# Side-chain chemistry of a minibinder for L-rhamnose mutarotase

This site on L-rhamnose mutarotase from Cytophagales poses a mixed chemical problem. Nonpolar strand residues lie alongside charged helices and exposed loop backbone, so a binder must cover greasy surface while compensating polar groups for the water they lose.

Target sequence: MQKFTLMLDLKNDPQLIEEYENIHKEIPAYIAKTIKDSGISKMEIFRFENRMVMLIEANDEFSFDEKSKMDSNDPKVVEWETKMAGFQQIIPGTKAGEKWVLAKQIFDL

Starting binder, 67 residues: DLEEYEGLSKEEVEEVIKELAEEAEAAWKRGDAEEFYRLKLKASEIAAMHGLESYPYFEKFSGISIL

Predicted starting complex, target first:
């Protein structure tokens, strides 16, 4: 079992934030299927102000590189990513093409 | 506008995808993430039309972009 914590910002516009949250009440079935098929068993997004944290649980075969490859070759997924980019604000210092930044764990009680 | 790419050879399509990836990198460096994804989408659609993969040309941008 692999666990990941990731961060991303939203554009600081109350209307766009509300719309983003509404969209995530039920995402397209195709997008959800691609996520589950990659080996992700749990995905949660939390927001405070314009900041977001994503928690992922995945099986041992899951690979971000492999999911990125499959997604990039799937125009339906890239179309979804393009739509999401209209709501999102890239955190400064992120590598090109990276939205969600992997957070480093600095403490475990 | 994807119709203009239907008649291209495999090598011509690969060159178009490479050029789109170069433009997308430039867009990202100037802070235009929306243009980056627009170009990535176009490359993905053209690649799929010809049974090719766009990923090799976008591999250096292969971070975490889900949702």
């Amino acid at each position: 079992m692999q666990k990941f914590t990731l961060m991303l910002d939203l554009k600081n516009d109350p209307q766009l934030i509300e719309e983003y949250e509404n969209i995530h009440k039920e995402i397209p079935a195709y997008i959800a299927k691609t996520i589950k098929d990659s080996g992700i068993s749990k995905m949660e997004i939390f927001r405070f102000e314009n900041r977001m944290v994503m928690l992922i649980e995945a099986n041992d075969e899951f690979s971000f590189d492999e999911k990125s490859k499959m997604d990039s070759n799937d125009p339906k997924v890239v179309e979804w990513e393009t739509k999401m980019a209209g709501f999102q604000q890239i955190i400064p210092g992120t590598k090109a093409g990276e939205k969600w930044v992997l957070a480093k764990q600095i403490f475990d009680l | 506008d994807l119709e203009e790419y239907e008649g291209l050879s495999k090598e011509e399509v690969e060159e178009v995808i490479k050029e789109l990836a170069e433009e997308a990198e430039a867009a990202w460096k100037r802070g235009d993430a929306e243009e980056f994804y627009r170009l990535k989408l176009k490359a993905s659609e053209i690649a799929a039309m010809h049974g090719l993969e766009s990923y090799p040309y976008f591999e250096k941008f292969s971070g975490i972009s889900i949702l």

All structures and binding outcomes here are computer predictions, not measurements. Each round makes substitutions in the incumbent, the best binder so far.

## Round 1: S54H

S54H is predicted to weaken binding. In the binder's loop, serine hydrogen-bonds to the backbone of target S72, while its own backbone bonds to target N73. The variant cannot be placed reliably, but a histidine ring may be a poor substitute for that small hydroxyl. Serine stays.

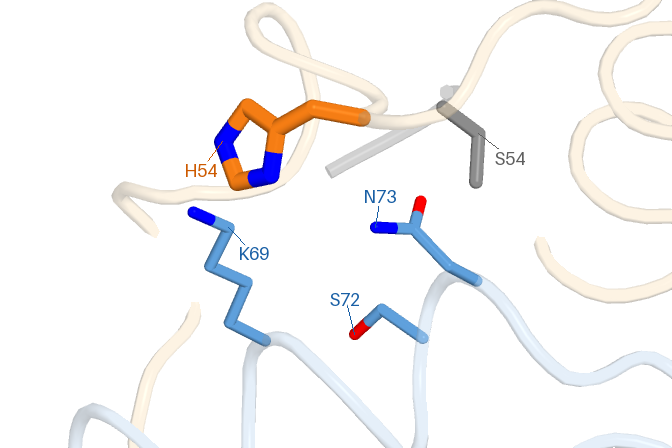
S54H laid onto the earlier pose, with the old side chain gray, the new one orange and target K69, S72 and N73 blue. These views use one predicted model apiece and draw its polar contacts as dashes; the text counts only contacts that most of the models share.

## Round 2: L41S and E45L

L41S with E45L, both in helix 2, gives a predicted loss and is dropped. Binder L41 rests against target V78 and E79, whereas binder E45 only grazes target P75. Losing leucine's nonpolar cover is a plausible cause, though the new pose is uncertain and the substitutions are not separated.

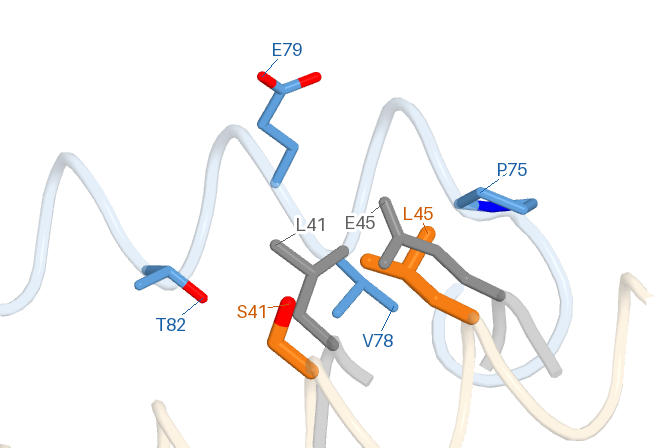
L41S and E45L beside target P75, V78, E79 and T82.

## Round 3: Y37F and L67M

With Y37F and L67M, the design is more likely to bind, by the model. In helix 2, phenylalanine gives up tyrosine's hydrogen bond to target G97 but still lies against target T82, A85 and K99. At the binder's C-terminus, flexible methionine keeps nonpolar contact with target I27, I35, M43 and I45, and its backbone finds new partners in target Y20 and H24. Either substitution could be responsible, and both carry forward.

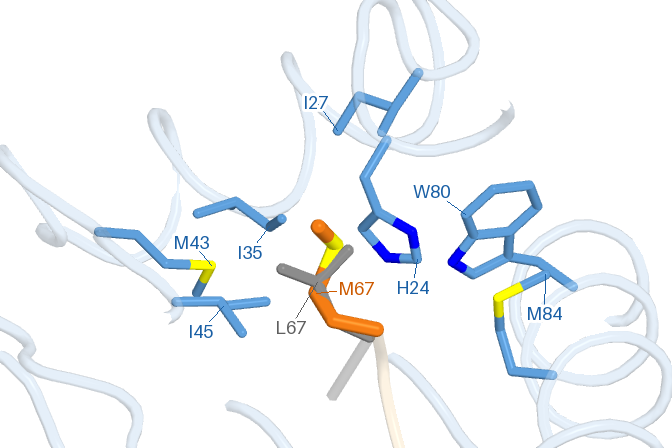
L67M among target H24, I27, I35, M43, I45 and W80.

## Round 4: F36R, Y55D and F61Y

F36R, Y55D and F61Y together are computed to be strongly unfavorable. In the incumbent, these rings cover target G97, the S68/K69/S72 patch and A96, respectively. No dependable pose emerges, and replacing two rings with charges may remove useful packing. The incumbent stands.

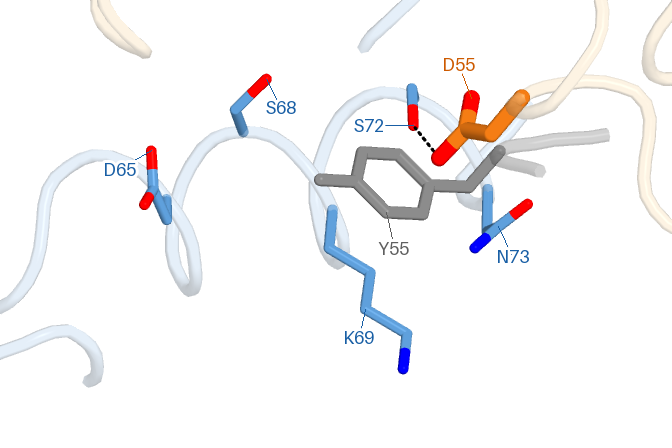
Y55D near target S68, K69, S72 and N73.

## Round 5: E34R, Y55R and S62R

E34R, Y55R and S62R bring a large predicted loss and are discarded. Binder E34 normally pairs with target K11, so reversing its charge could cause repulsion. The binder also loses its Y55 ring again, while its S62 had only marginal contacts. Without a trustworthy pose, the cause stays open.

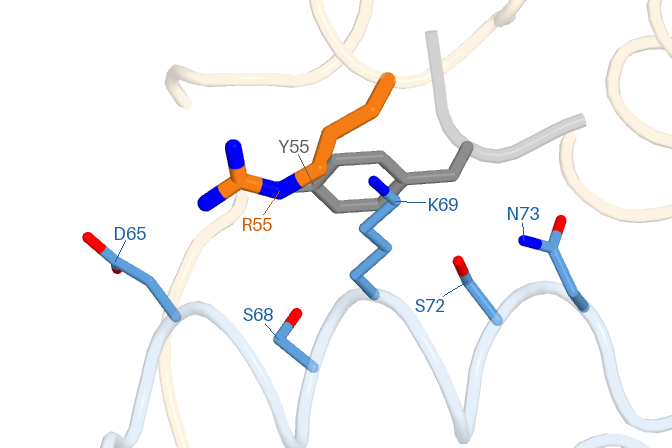
Y55R near target D65, K69, S72 and N73.

## Round 6: E22D, E53K and F61L

E22D, E53K and F61L are predicted to strengthen binding, and all are kept. Binder position 22 has no lasting target contact, while the lysine and leucine meet target N73 and A96 as their predecessors did. Elsewhere, binder I64 reaches target L102, and binder K40 loses its salt bridge to target E81. These shifts do not clearly explain the gain.

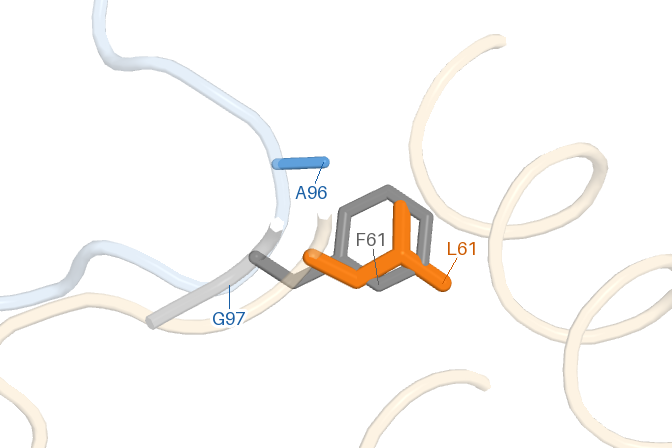
F61L beside target A96 and G97.

## Round 7: Y55D, G63H and I64W

The variant carrying Y55D, G63H and I64W is expected to be a much weaker binder. Binder I64 nestles against target L6, F64, W100 and L102 and pairs its backbone with target K99 and W100. Bulky rings at 63 and 64 may crowd this stretch, on top of losing binder Y55, although the variant's placement is unresolved. None is retained.

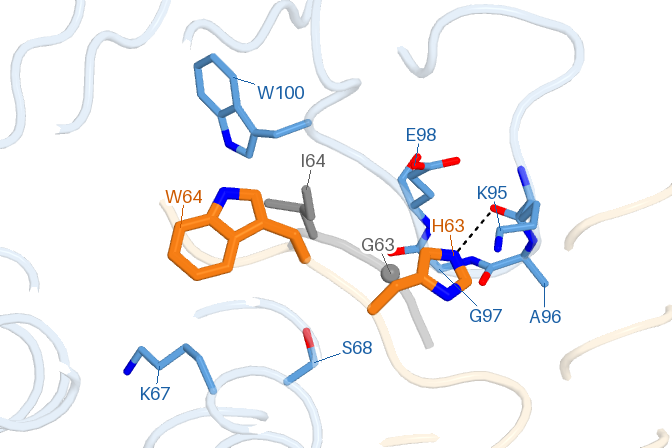
I64W and G63H with target K67, S68, E98 and W100.

## Round 8: F36S, E45H and I64K

F36S, E45H and I64K are predicted to weaken binding sharply and are set aside. The lysine preserves the backbone pairing and even forms a salt bridge with target E98, but putting a charge near target L6, F64 and W100 is probably costly. The serine loses contact with target G97, which may also matter, while the histidine meets target P75.

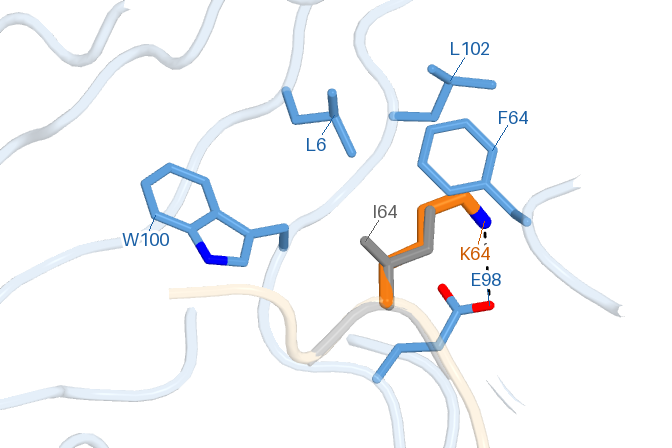
I64K among target L6, F64, E98, W100 and L102.

## Round 9: E34I, L41E and L61M

E34I, L41E and L61M make the design far less likely to bind, by the model. Isoleucine forfeits the salt bridge to target K11. The new glutamate hydrogen-bonds to target T82 but sits near the like charge of target E79. Methionine still touches target A96, so the two charge changes are the likelier culprits. The incumbent holds.

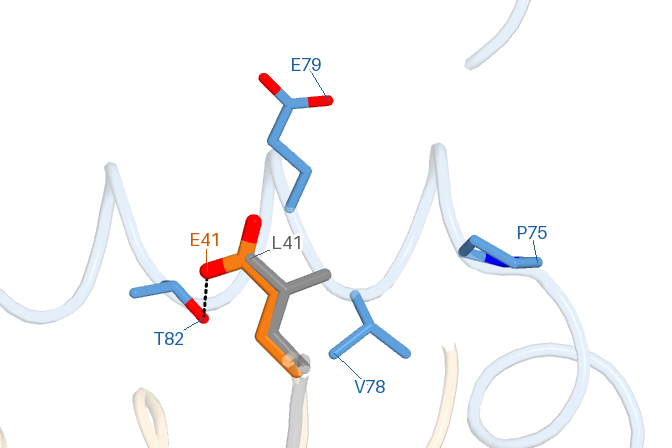
L41E facing target P75, V78, E79 and T82.

## Round 10: S44A

S44A, alone in helix 2, yields a predicted gain and joins the incumbent. Alanine keeps the contact with target P75 and gives up a hydrogen bond to the backbone of target S72. That bond may not repay the cost of stripping water from the hydroxyl, and alanine also suits a helix better.

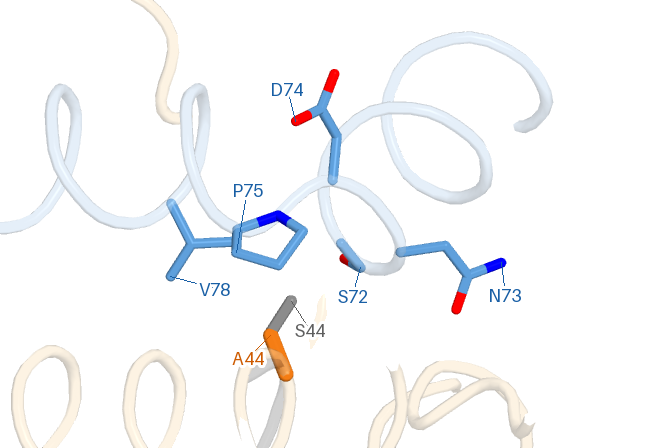
S44A beside target S72, P75 and V78.

## Round 11: E34Q and I64S

E34Q with I64S is computed to be highly unfavorable, and neither is adopted. Neutral glutamine loses the salt bridge to target K11. Serine loses both isoleucine's nonpolar contacts and its backbone pairing with target K99 and W100, suggesting that the larger side chain helps hold this segment in place.

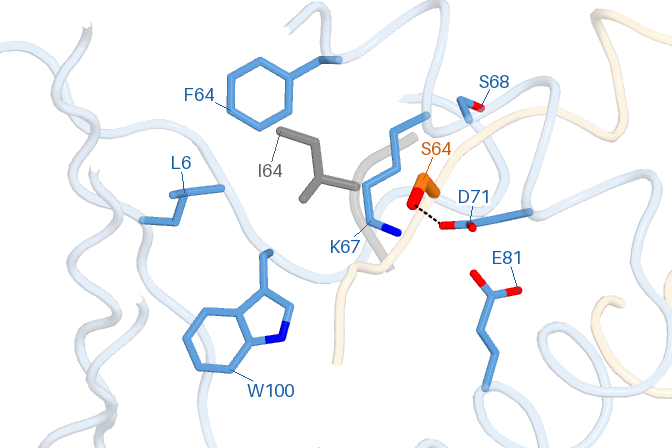
I64S with target L6, F64 and W100.

## Round 12: F36Y, F37K and K40R

F36Y, F37K and K40R produce a steep predicted loss, leaving the incumbent in place. Binder F37 spreads over target E81, T82, A85 and K99, and binder K40 meets target S72 and V78. Trading a flat ring for lysine is the most drastic change, but the modelled complex is too uncertain to assign blame.

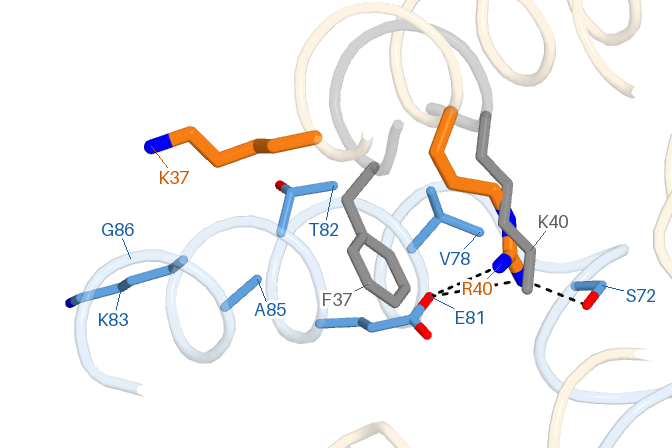
F37K and K40R along target S72, V78, E81, T82 and A85.

## Round 13: S54A and S65G

S54A and S65G are predicted to weaken binding greatly. Each removes a loop hydroxyl, the first bonded to the backbone of target S72 and the second to target E81. Both new residues make backbone hydrogen bonds, which apparently do not compensate, and glycine may also loosen the loop. Both serines remain.

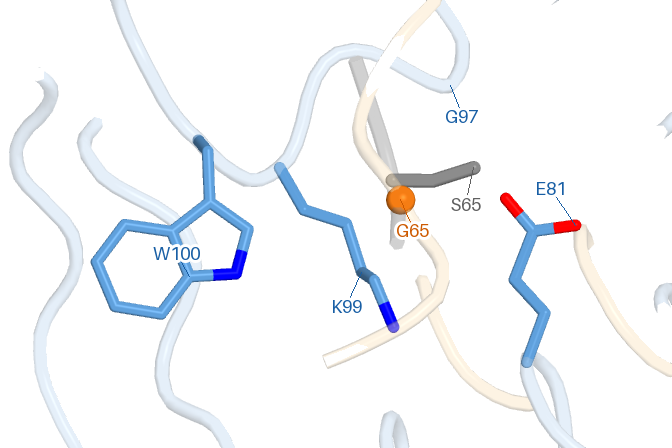
S65G near target E81, G97, K99 and W100.

## Round 14: A48W, L61V and G63T

With A48W, L61V and G63T, a much weaker binder is expected, so the set is dropped. Tryptophan still meets target P75, but the loop shifts. Valine moves from target A96 to G97 and E98, threonine reaches target W100 and L102, and binder I64 loses target L6 and its backbone bond to target K99. The loop may need glycine's small size at 63.

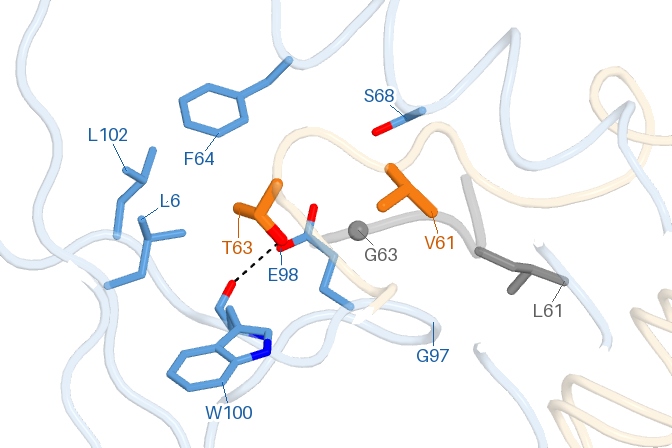
G63T and L61V, with the old binder laid onto the new pose, near target S68, G97, E98, W100 and L102.

## Round 15: R38G, S65A and M67Y

R38G, S65A and M67Y are computed to be unfavorable and are not kept. Tyrosine occupies methionine's nonpolar pocket and adds target W80 and W100, but loses the backbone bond to target Y20. Alanine drops the hydrogen bond to target E81. Position 38 has little target contact, though glycine there could destabilize helix 2.

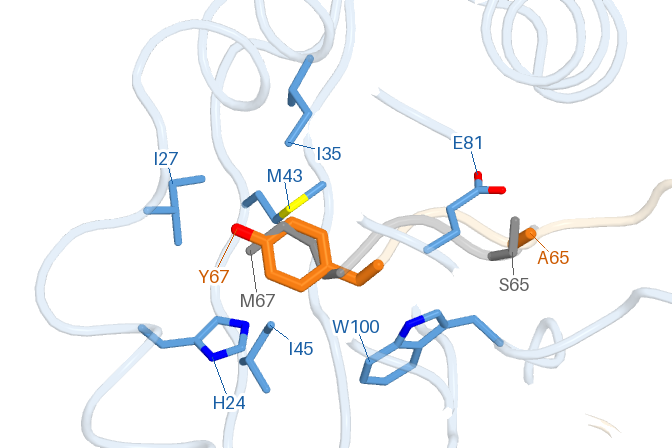
M67Y and S65A with target I27, M43, I45, E81 and W100.

## Round 16: S54E

S54E alone causes a large predicted loss, and serine is retained. Glutamate loses the bonds to target S72 and N73 and merely brushes target K69, while neighboring binder K53 and Y55 also lose contacts. Taken with the histidine and alanine variants, this suggests that a small hydrogen-bond donor seats this part of the loop.

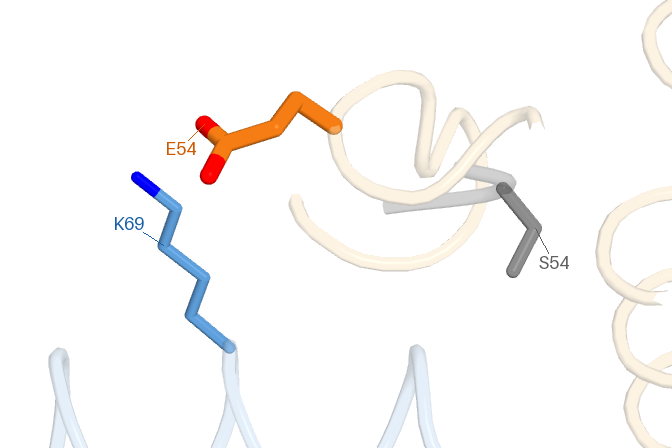
S54E near target K69, with the old binder laid onto the new pose.

## Round 17: E3S, E45R and I66L

E3S, E45R and I66L are computed to be favorable and carry forward. Arginine forms a salt bridge with target E79, a plausible benefit on this acidic helix. Leucine keeps contact with target M43, M54 and K67, while its backbone bond moves from target W100 to W80. Position 3 makes no steady contact. Individual contributions are not isolated.

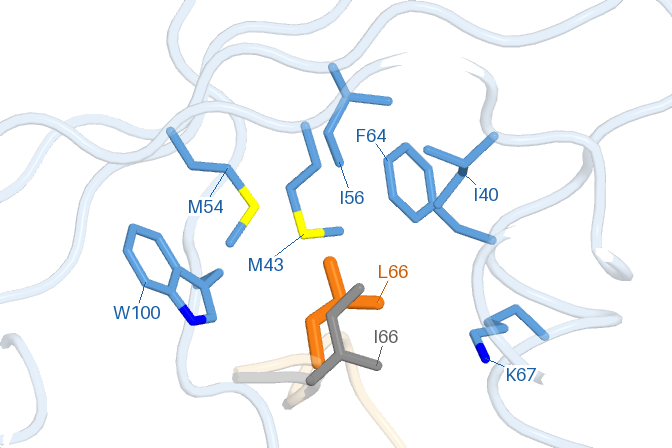
I66L among target M43, M54, K67 and W100.

## What the target wants

The overall best is the round 17 design, predicted to bind far better than the start. It carries E3S, E22D, Y37F, S44A, E45R, E53K, F61L, I66L and L67M.

Final sequence: DLSEYEGLSKEEVEEVIKELADEAEAAWKRGDAEEFFRLKLKAARIAAMHGLKSYPYFEKLSGISLM

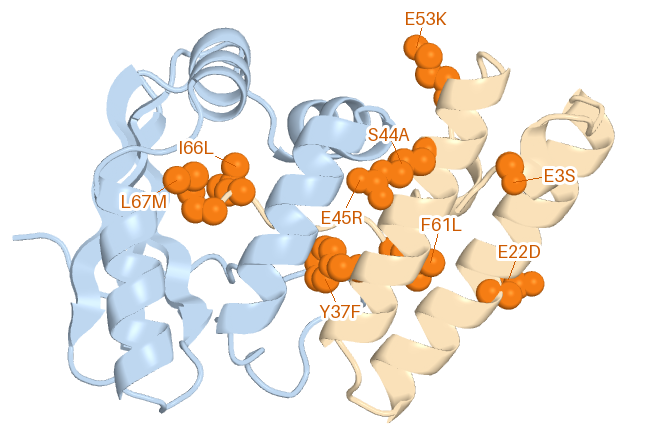
The final complex, with the target pale blue, the binder pale orange and side chains that differ from the start as orange spheres.

The predictions favor a binder tail with medium-sized nonpolar side chains at 64, 66 and 67, its backbone hydrogen-bonded to the target. They also favor small loop residues, most clearly S54 and more tentatively G63 and S65, along with an aromatic ring at 55.

On helix 2, they favor phenylalanines at 36 and 37, leucine at 41 and alanine at 44, with complementary charges in binder E34 for target K11 and binder R45 for target E79. Binder W28 covers the target loop around A96, but is untested.

The modelled losses argue against charges at binder positions 41, 55 and 64, bulk at 54 and 63, and removal of the hydroxyls at 54 and 65. Only positions 44 and 54 are tested singly, so the other preferences are inferred from combined substitutions.